A nanobody against a RelE/ParE family toxin

The surface covered by this nanobody comprised the target's N-terminal loop, the helices that follow it and the edge of a later loop. The target was a type II toxin-antitoxin system toxin of the RelE/ParE family, from the Bacteroidota/Chlorobiota group. Every structure and outcome here was computed, and nothing was measured.

Target sequence: MEYYQEAWDFLMRVDEKTRAKIADNITKASCTLDPKLLKKLTGEVWEFRTLYNSKQYRMLAFWDKRDKEQTLVIATHGFVKKVGKVPQKEIDKTTNIMKEYFNNKK

Starting nanobody: DVQLVESGGGVVQPGGSLRLSCVASGYDLKDYRVGWYRQAPGKEREKVAHIDFLGNTSYADSAKGRFTISRDESKNTVYLQMNSLRPEDTAAYYCRASRFIGSESYWGQGTLVTVSS

Structure prediction before any mutation:
Amino acid sequence: MEYYQEAWDFLMRVDEKTRAKIADNITKASCTLDPKLLKKLTGEVWEFRTLYNSKQYRMLAFWDKRDKEQTLVIATHGFVKKVGKVPQKEIDKTTNIMKEYFNNKK
Amino acid sequence: DVQLVESGGGVVQPGGSLRLSCVASGYDLKDYRVGWYRQAPGKEREKVAHIDFLGNTSYADSAKGRFTISRDESKNTVYLQMNSLRPEDTAAYYCRASRFIGSESYWGQGTLVTVSS
């Protein structure tokens, strides 16, 4: 998994116990198709999901499948979800980052 | 400054094992995505394995099931355990560290692995 700066900053701001729970759930999502851990939001945007200490943590991501030897998961940013749906602005942010990611040369 | 030093390379027979080490100084590797790469003579450098700062691992298809990447935070070290080695694994092996997409990458000097009868 690779991280944009905002995703990295988010994970560094949470305490170590919260970070460990997020890490465990990401690992479980790679082994198990559980919608409590990983859910498609729209188009190519996915959310990693963690419920910990009554807070709903989200990390939005997309996949880079261009390398036949290795699929990359690209995390764009994280947040604590409030009541209701994931705000459209968060989905749009990931969509825009994904478009720029695939338009950039390595 | 981040400095990375690889060790553990050598000559081994097919089917053998080696453990490579990547030791960092000047910072804490737990905050970094660390990868192992290899380059055989006349070939392009290729990804082998990665471990991110959350501990999630990934492997190239050629390494899956034979190689294991791990981190020991107490020693500020990332390992590559290489089992069931084959002649095509012969290469210079490098570790690379970075934090996030667009941040600066740091490379070690490399350690040579030779697999031959």

Numbering runs sequentially along each chain, without an antibody scheme. All mutations were in the nanobody, and each design was made from and compared with the current lead, initially the starting sequence.

With R99I/F100R introduced, the predicted verdict was a large impairment. In CDR3, R99 had rested against target W8, and F100 against target Q5 and W8. No reliable binding arrangement emerged, perhaps because an aromatic partner for the tryptophan was gone.

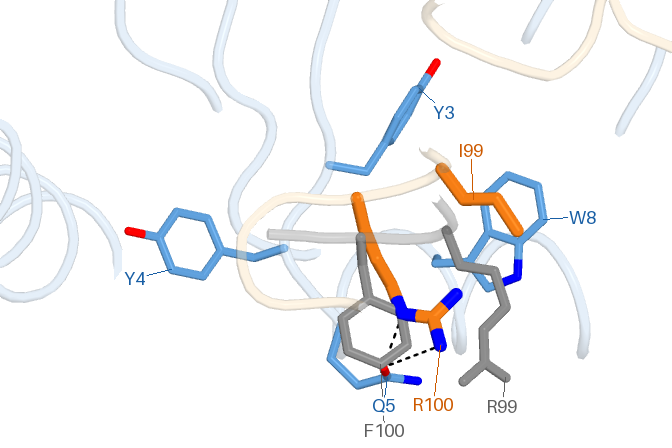
R99I/F100R near target Y3, Y4, Q5 and W8, with old side chains gray, new ones orange and target residues blue. Throughout, dashed lines are the polar contacts of just the one model drawn; the text follows the consensus of the predictions, so the two can differ.

F53V/R99K/F100Y was about neutral for predicted binding and was not kept. In CDR2, F53 had touched target Y3, W8, L11 and M12, whereas valine reached only Y3. K99 still met target W8, and Y100 added target Y4 to the old contacts, apparently conserving what mattered in CDR3.

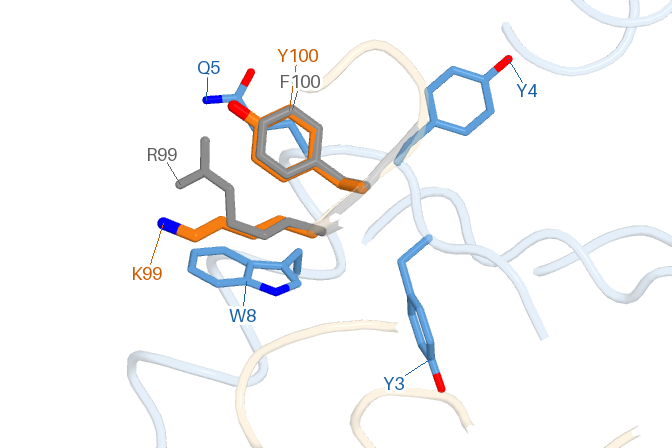
R99K/F100Y beside target Y3, Y4, Q5 and W8.

According to the model, R33S/D52G likely had little effect on binding, and the lead stood. R33 in CDR1 gave up a salt bridge to target E2 and a hydrogen bond to the target M1 backbone, while D52 in CDR2 gave up its bond to target Y3. Nanobody I101 gained contact with target I74, possibly compensating.

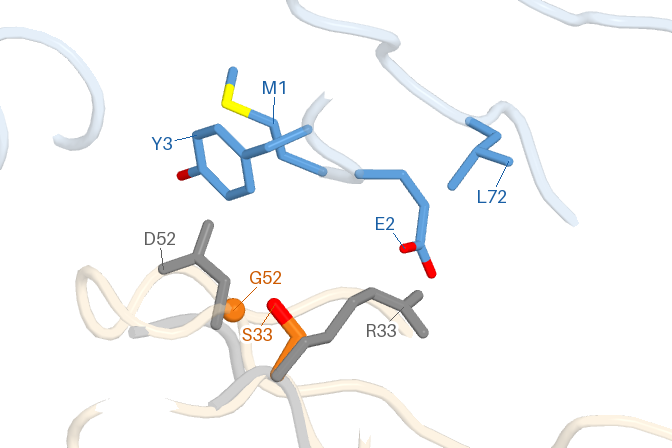
R33S/D52G with target M1, E2, Y3 and L72.

Introducing F53I/L54D/F100L brought a large predicted impairment, with no dependable pose. L54 had nestled among target Y3, L11, R19 and A23. Burying a carboxylate in that largely nonpolar patch would be costly, although two aromatic rings were removed at the same time.

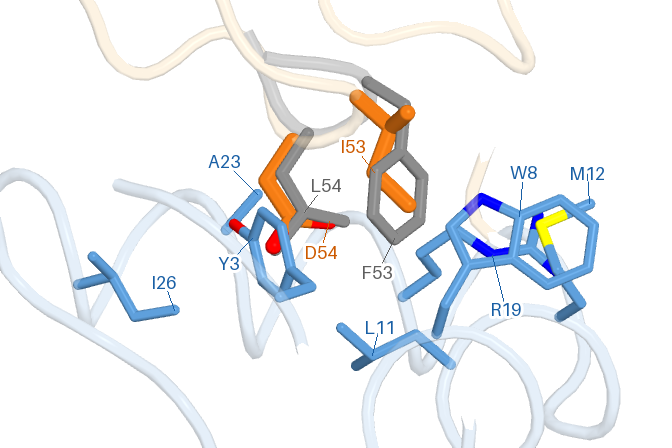
F53I/L54D, laid onto the earlier design's pose, among target Y3, W8, L11, M12, R19, A23 and I26.

R99E/F100Y was a heavy loser in the prediction, and the model could not place it with confidence. Since Y100 had been tolerated beside K99, suspicion fell on the glutamate. A long cationic side chain can lie favorably against a ring like that of target W8, whereas a carboxylate generally cannot.

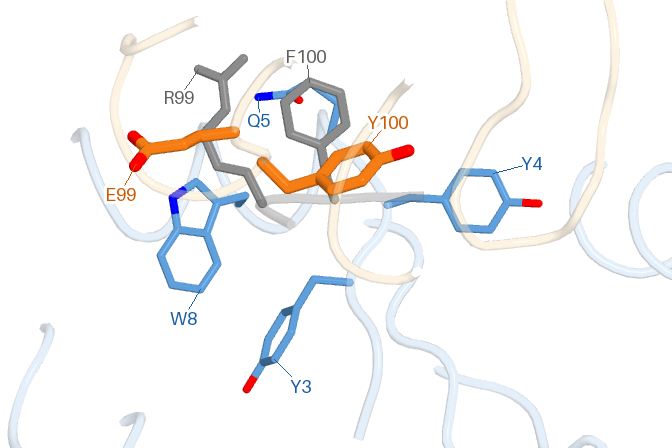
R99E/F100Y near target Y3, Y4, Q5 and W8.

The model suggested that S58G/R99E/F100G greatly diminished binding, again leaving the pose uncertain. Besides reversing the charge beside target W8, it removed the ring at 100 and the CDR2 hydroxyl that had bonded to target Q70.

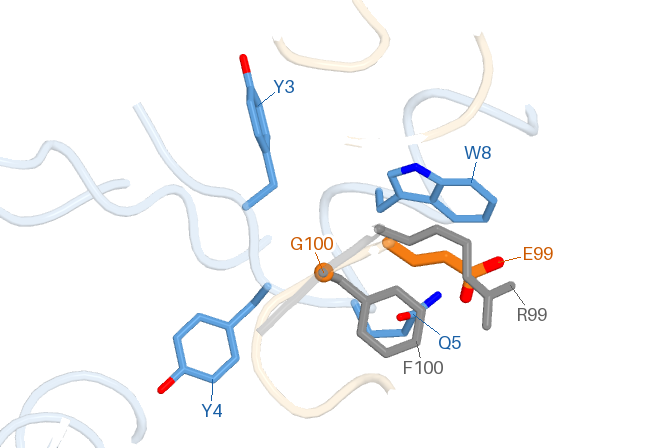
R99E/F100G near target Y3, Y4, Q5 and W8.

For D31Q/Y59T/F100L, the computed verdict was a large impairment, without a trustworthy complex. D31 in CDR1 had touched target M12 and bonded through its backbone to target W8, while Y59 in CDR2 only grazed target E69 and Q70. Leucine may have been a poor substitute for the flat ring at 100, but it was never tested alone.

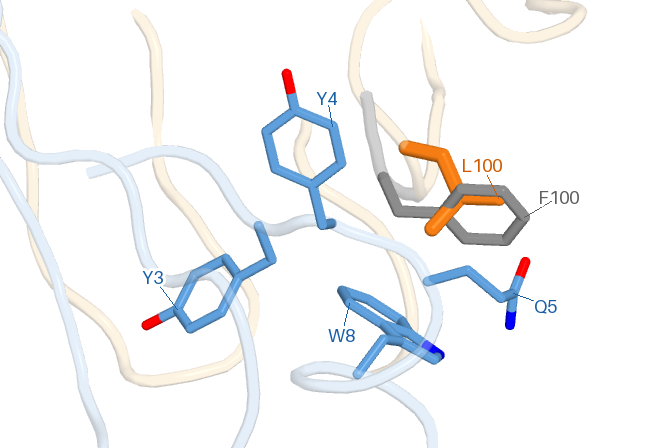
F100L beside target Y3, Y4, Q5 and W8.

R33Q/D52Y/F53Y lost by a wide predicted margin and found no convincing pose. Trimming positions 33 and 52 had been tolerated, so crowding by the new tyrosines near target Y3 seemed likelier than the loss of polar bonds alone.

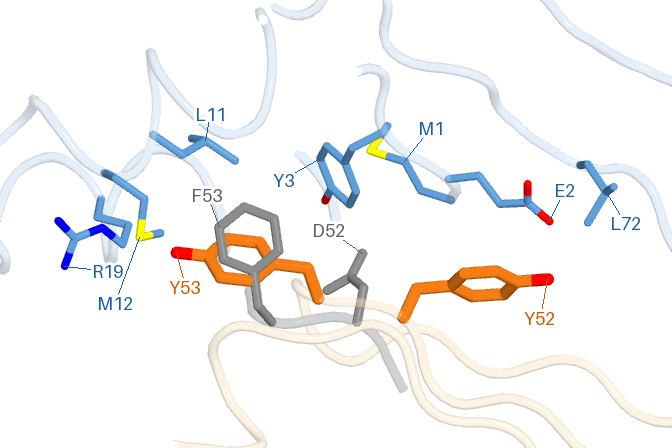
D52Y/F53Y with target M1, E2, Y3, L11, M12, R19 and L72.

By the model's account, N56I/R99K/F100Y likely enhanced binding, and it became the current lead. Position 56 in CDR2 exchanged a hydrogen bond to target T27 for nonpolar packing against target I26, while K99 and Y100 preserved their predecessors' contacts. The isoleucine was a plausible source of the gain, though not isolated.

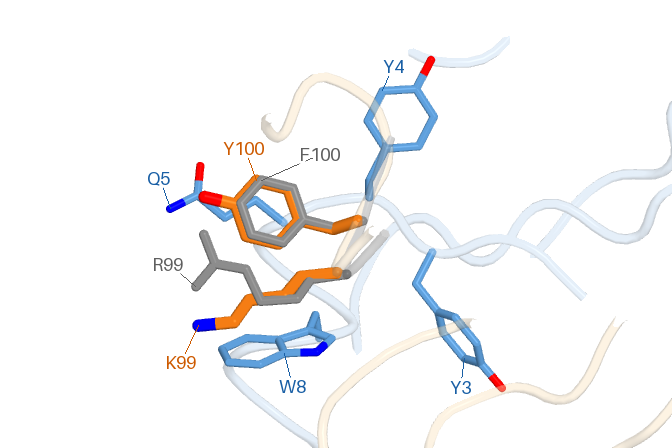
R99K/F100Y against target Y3, Y4, Q5 and W8.

Adding F53V/S98H produced a predicted improvement, and both mutations were carried forward. Valine again kept only target Y3 of the phenylalanine's partners. In CDR3, S98 had made no lasting contact, but histidine reached target E2 with a hydrogen bond, and nanobody D52 gained one to the target M1 backbone. A firmer hold on the N-terminus may have outweighed the lost packing.

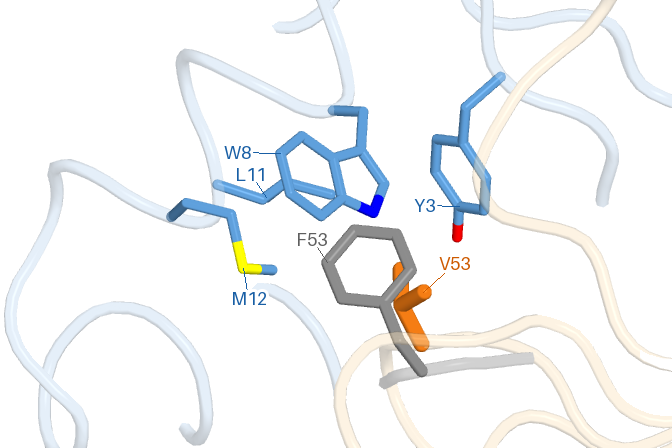
F53V with target Y3, W8, L11 and M12.

V53F/H98Y/Y100G was a heavy predicted loser, with no secure placement. Phenylalanine at 53 had served in earlier leads, which pointed toward replacing the histidine at target E2 or stripping the ring from target Y4, Q5 and W8.

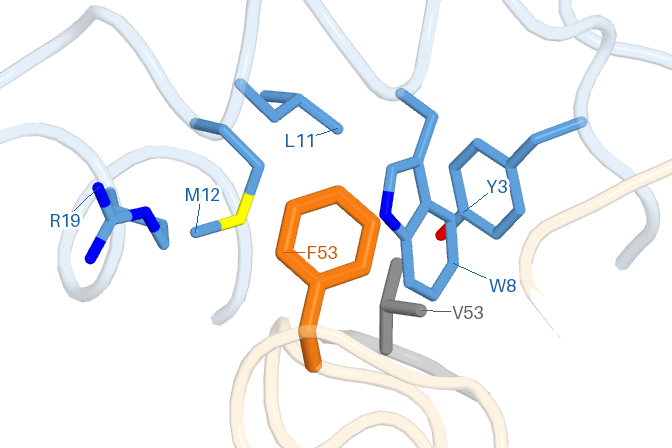
V53F with target Y3, W8, L11, M12 and R19.

The model indicated that R33S/Y100M/I101F sharply weakened binding. Serine hydrogen-bonded to target E2 in place of the salt bridge, and methionine retained only target Q5. F101 touched target E2, Y4 and Y101 but lost the isoleucine's backbone pairing with target Y3 and its contact with target I74. Nanobody D31 also lost its bond to target W8, suggesting that the bulkier ring or the weakened packing at 100 had shifted the interface.

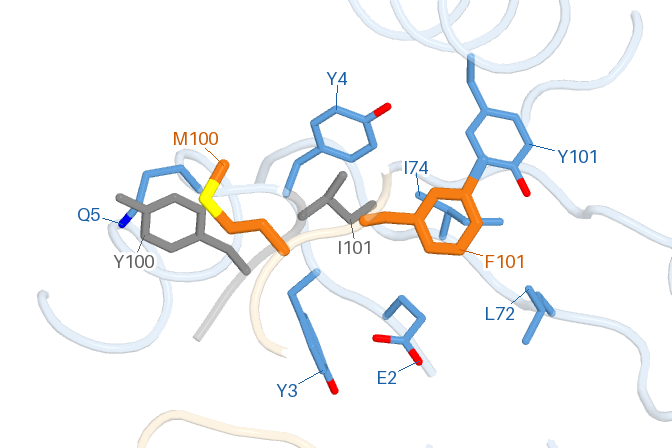
Y100M/I101F among target E2, Y3, Y4, Q5, L72, I74 and Y101.

With I56A/K99E/I101L, the expected result was a large impairment, and no pose was credible. Glutamate again replaced the cation beside target W8. Alanine also shortened the side chain facing target I26, and leucine reshaped the residue paired with target Y3, so the blame could not be divided.

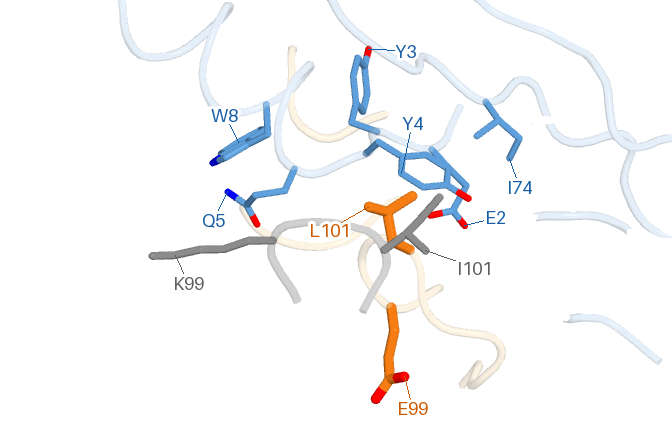
K99E/I101L near target E2, Y3, Y4, Q5, W8 and I74.

D31I/Y32A/E104P was a predicted winner and became the current lead. I31 kept the backbone bond to target W8 and added packing against target W8 and M12, nonpolar neighbors that probably suited it better than aspartate. Positions 32 in CDR1 and 104 in CDR3 made no persistent target contact before or after, so contacts could not explain any contribution from them.

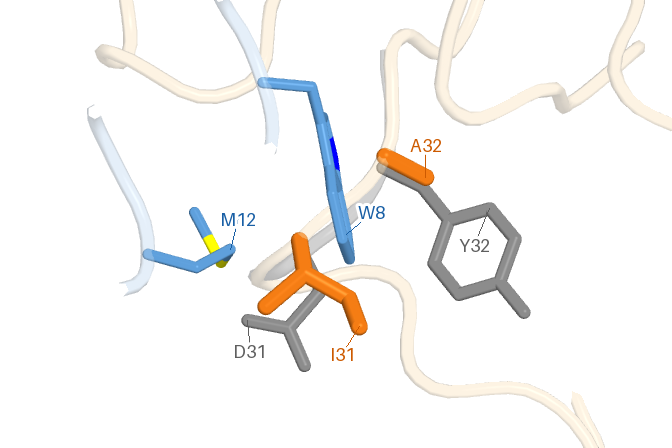
D31I/Y32A beside target W8 and M12.

In the model, V53Y/H98Y likely diminished binding greatly. Y53 left the valine's partners, target Y3 and W8, for target L11, M12 and R19, hydrogen-bonding to the last. Y98 still bonded to target E2, but nanobody R33 lost its salt bridge there. The larger rings may have disturbed the fit despite making contacts of their own.

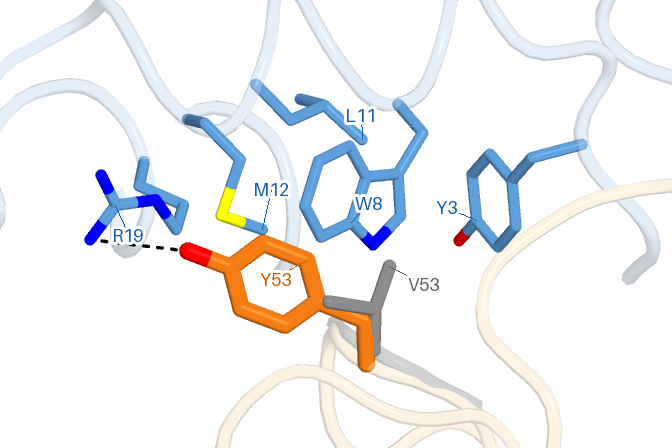
V53Y among target Y3, W8, L11, M12 and R19.

Once R33K/D52S/I56L was introduced, the predicted verdict was a large impairment. Lysine kept the salt bridge to target E2, and leucine touched target I26 and T27, but positions 33 and 52 lost their hydrogen bonds to target M1 and Y3. Because R33S/D52G had been tolerated in the starting sequence, these losses did not fully explain the decline.

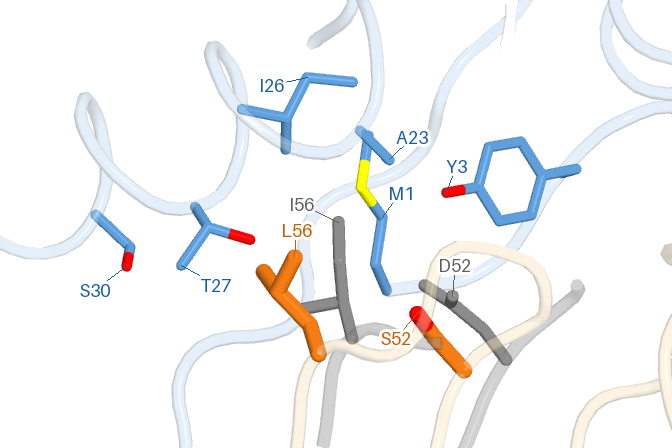
D52S/I56L with target M1, Y3, A23, I26, T27 and S30.

The best design therefore carried D31I/Y32A/F53V/N56I/S98H/R99K/F100Y/E104P. Its predicted binding was far better than that of the starting nanobody, and its interface was modelled with confidence.

Final nanobody: DVQLVESGGGVVQPGGSLRLSCVASGYDLKIARVGWYRQAPGKEREKVAHIDVLGITSYADSAKGRFTISRDESKNTVYLQMNSLRPEDTAAYYCRAHKYIGSPSYWGQGTLVTVSS

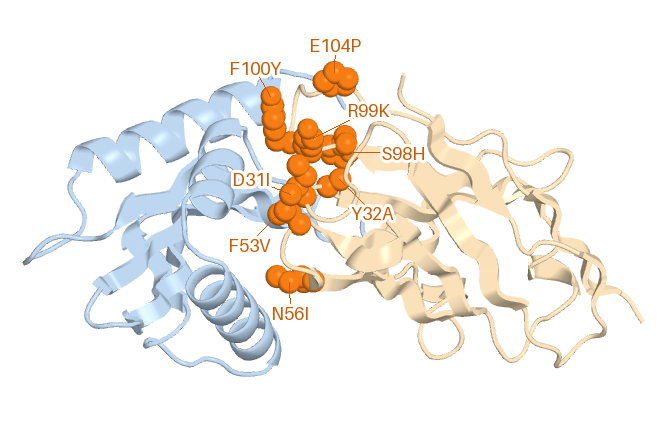
The final complex, with the target pale blue, the nanobody pale orange and side chains that differ from the start as orange spheres.

For this target, the predictions favored surrounding W8 with three nanobody side chains: a nonpolar one at 31, lysine or arginine at 99, and tyrosine or phenylalanine at 100. They favored holding the target's N-terminal loop through the backbone of nanobody I101 and the polar groups of nanobody R33, D52 and H98, although 33 and 52 could be trimmed together in the starting design. Along the target's helices they favored aliphatic residues, with leucine at 54 and isoleucine at 56, while a small valine sufficed at 53. They disfavored designs with an acid at 99 or 54, a nonaromatic residue at 100, a replacement for I101, or tyrosine at 52, 53 or 98. All of these preferences were inferred from mutations made in combination.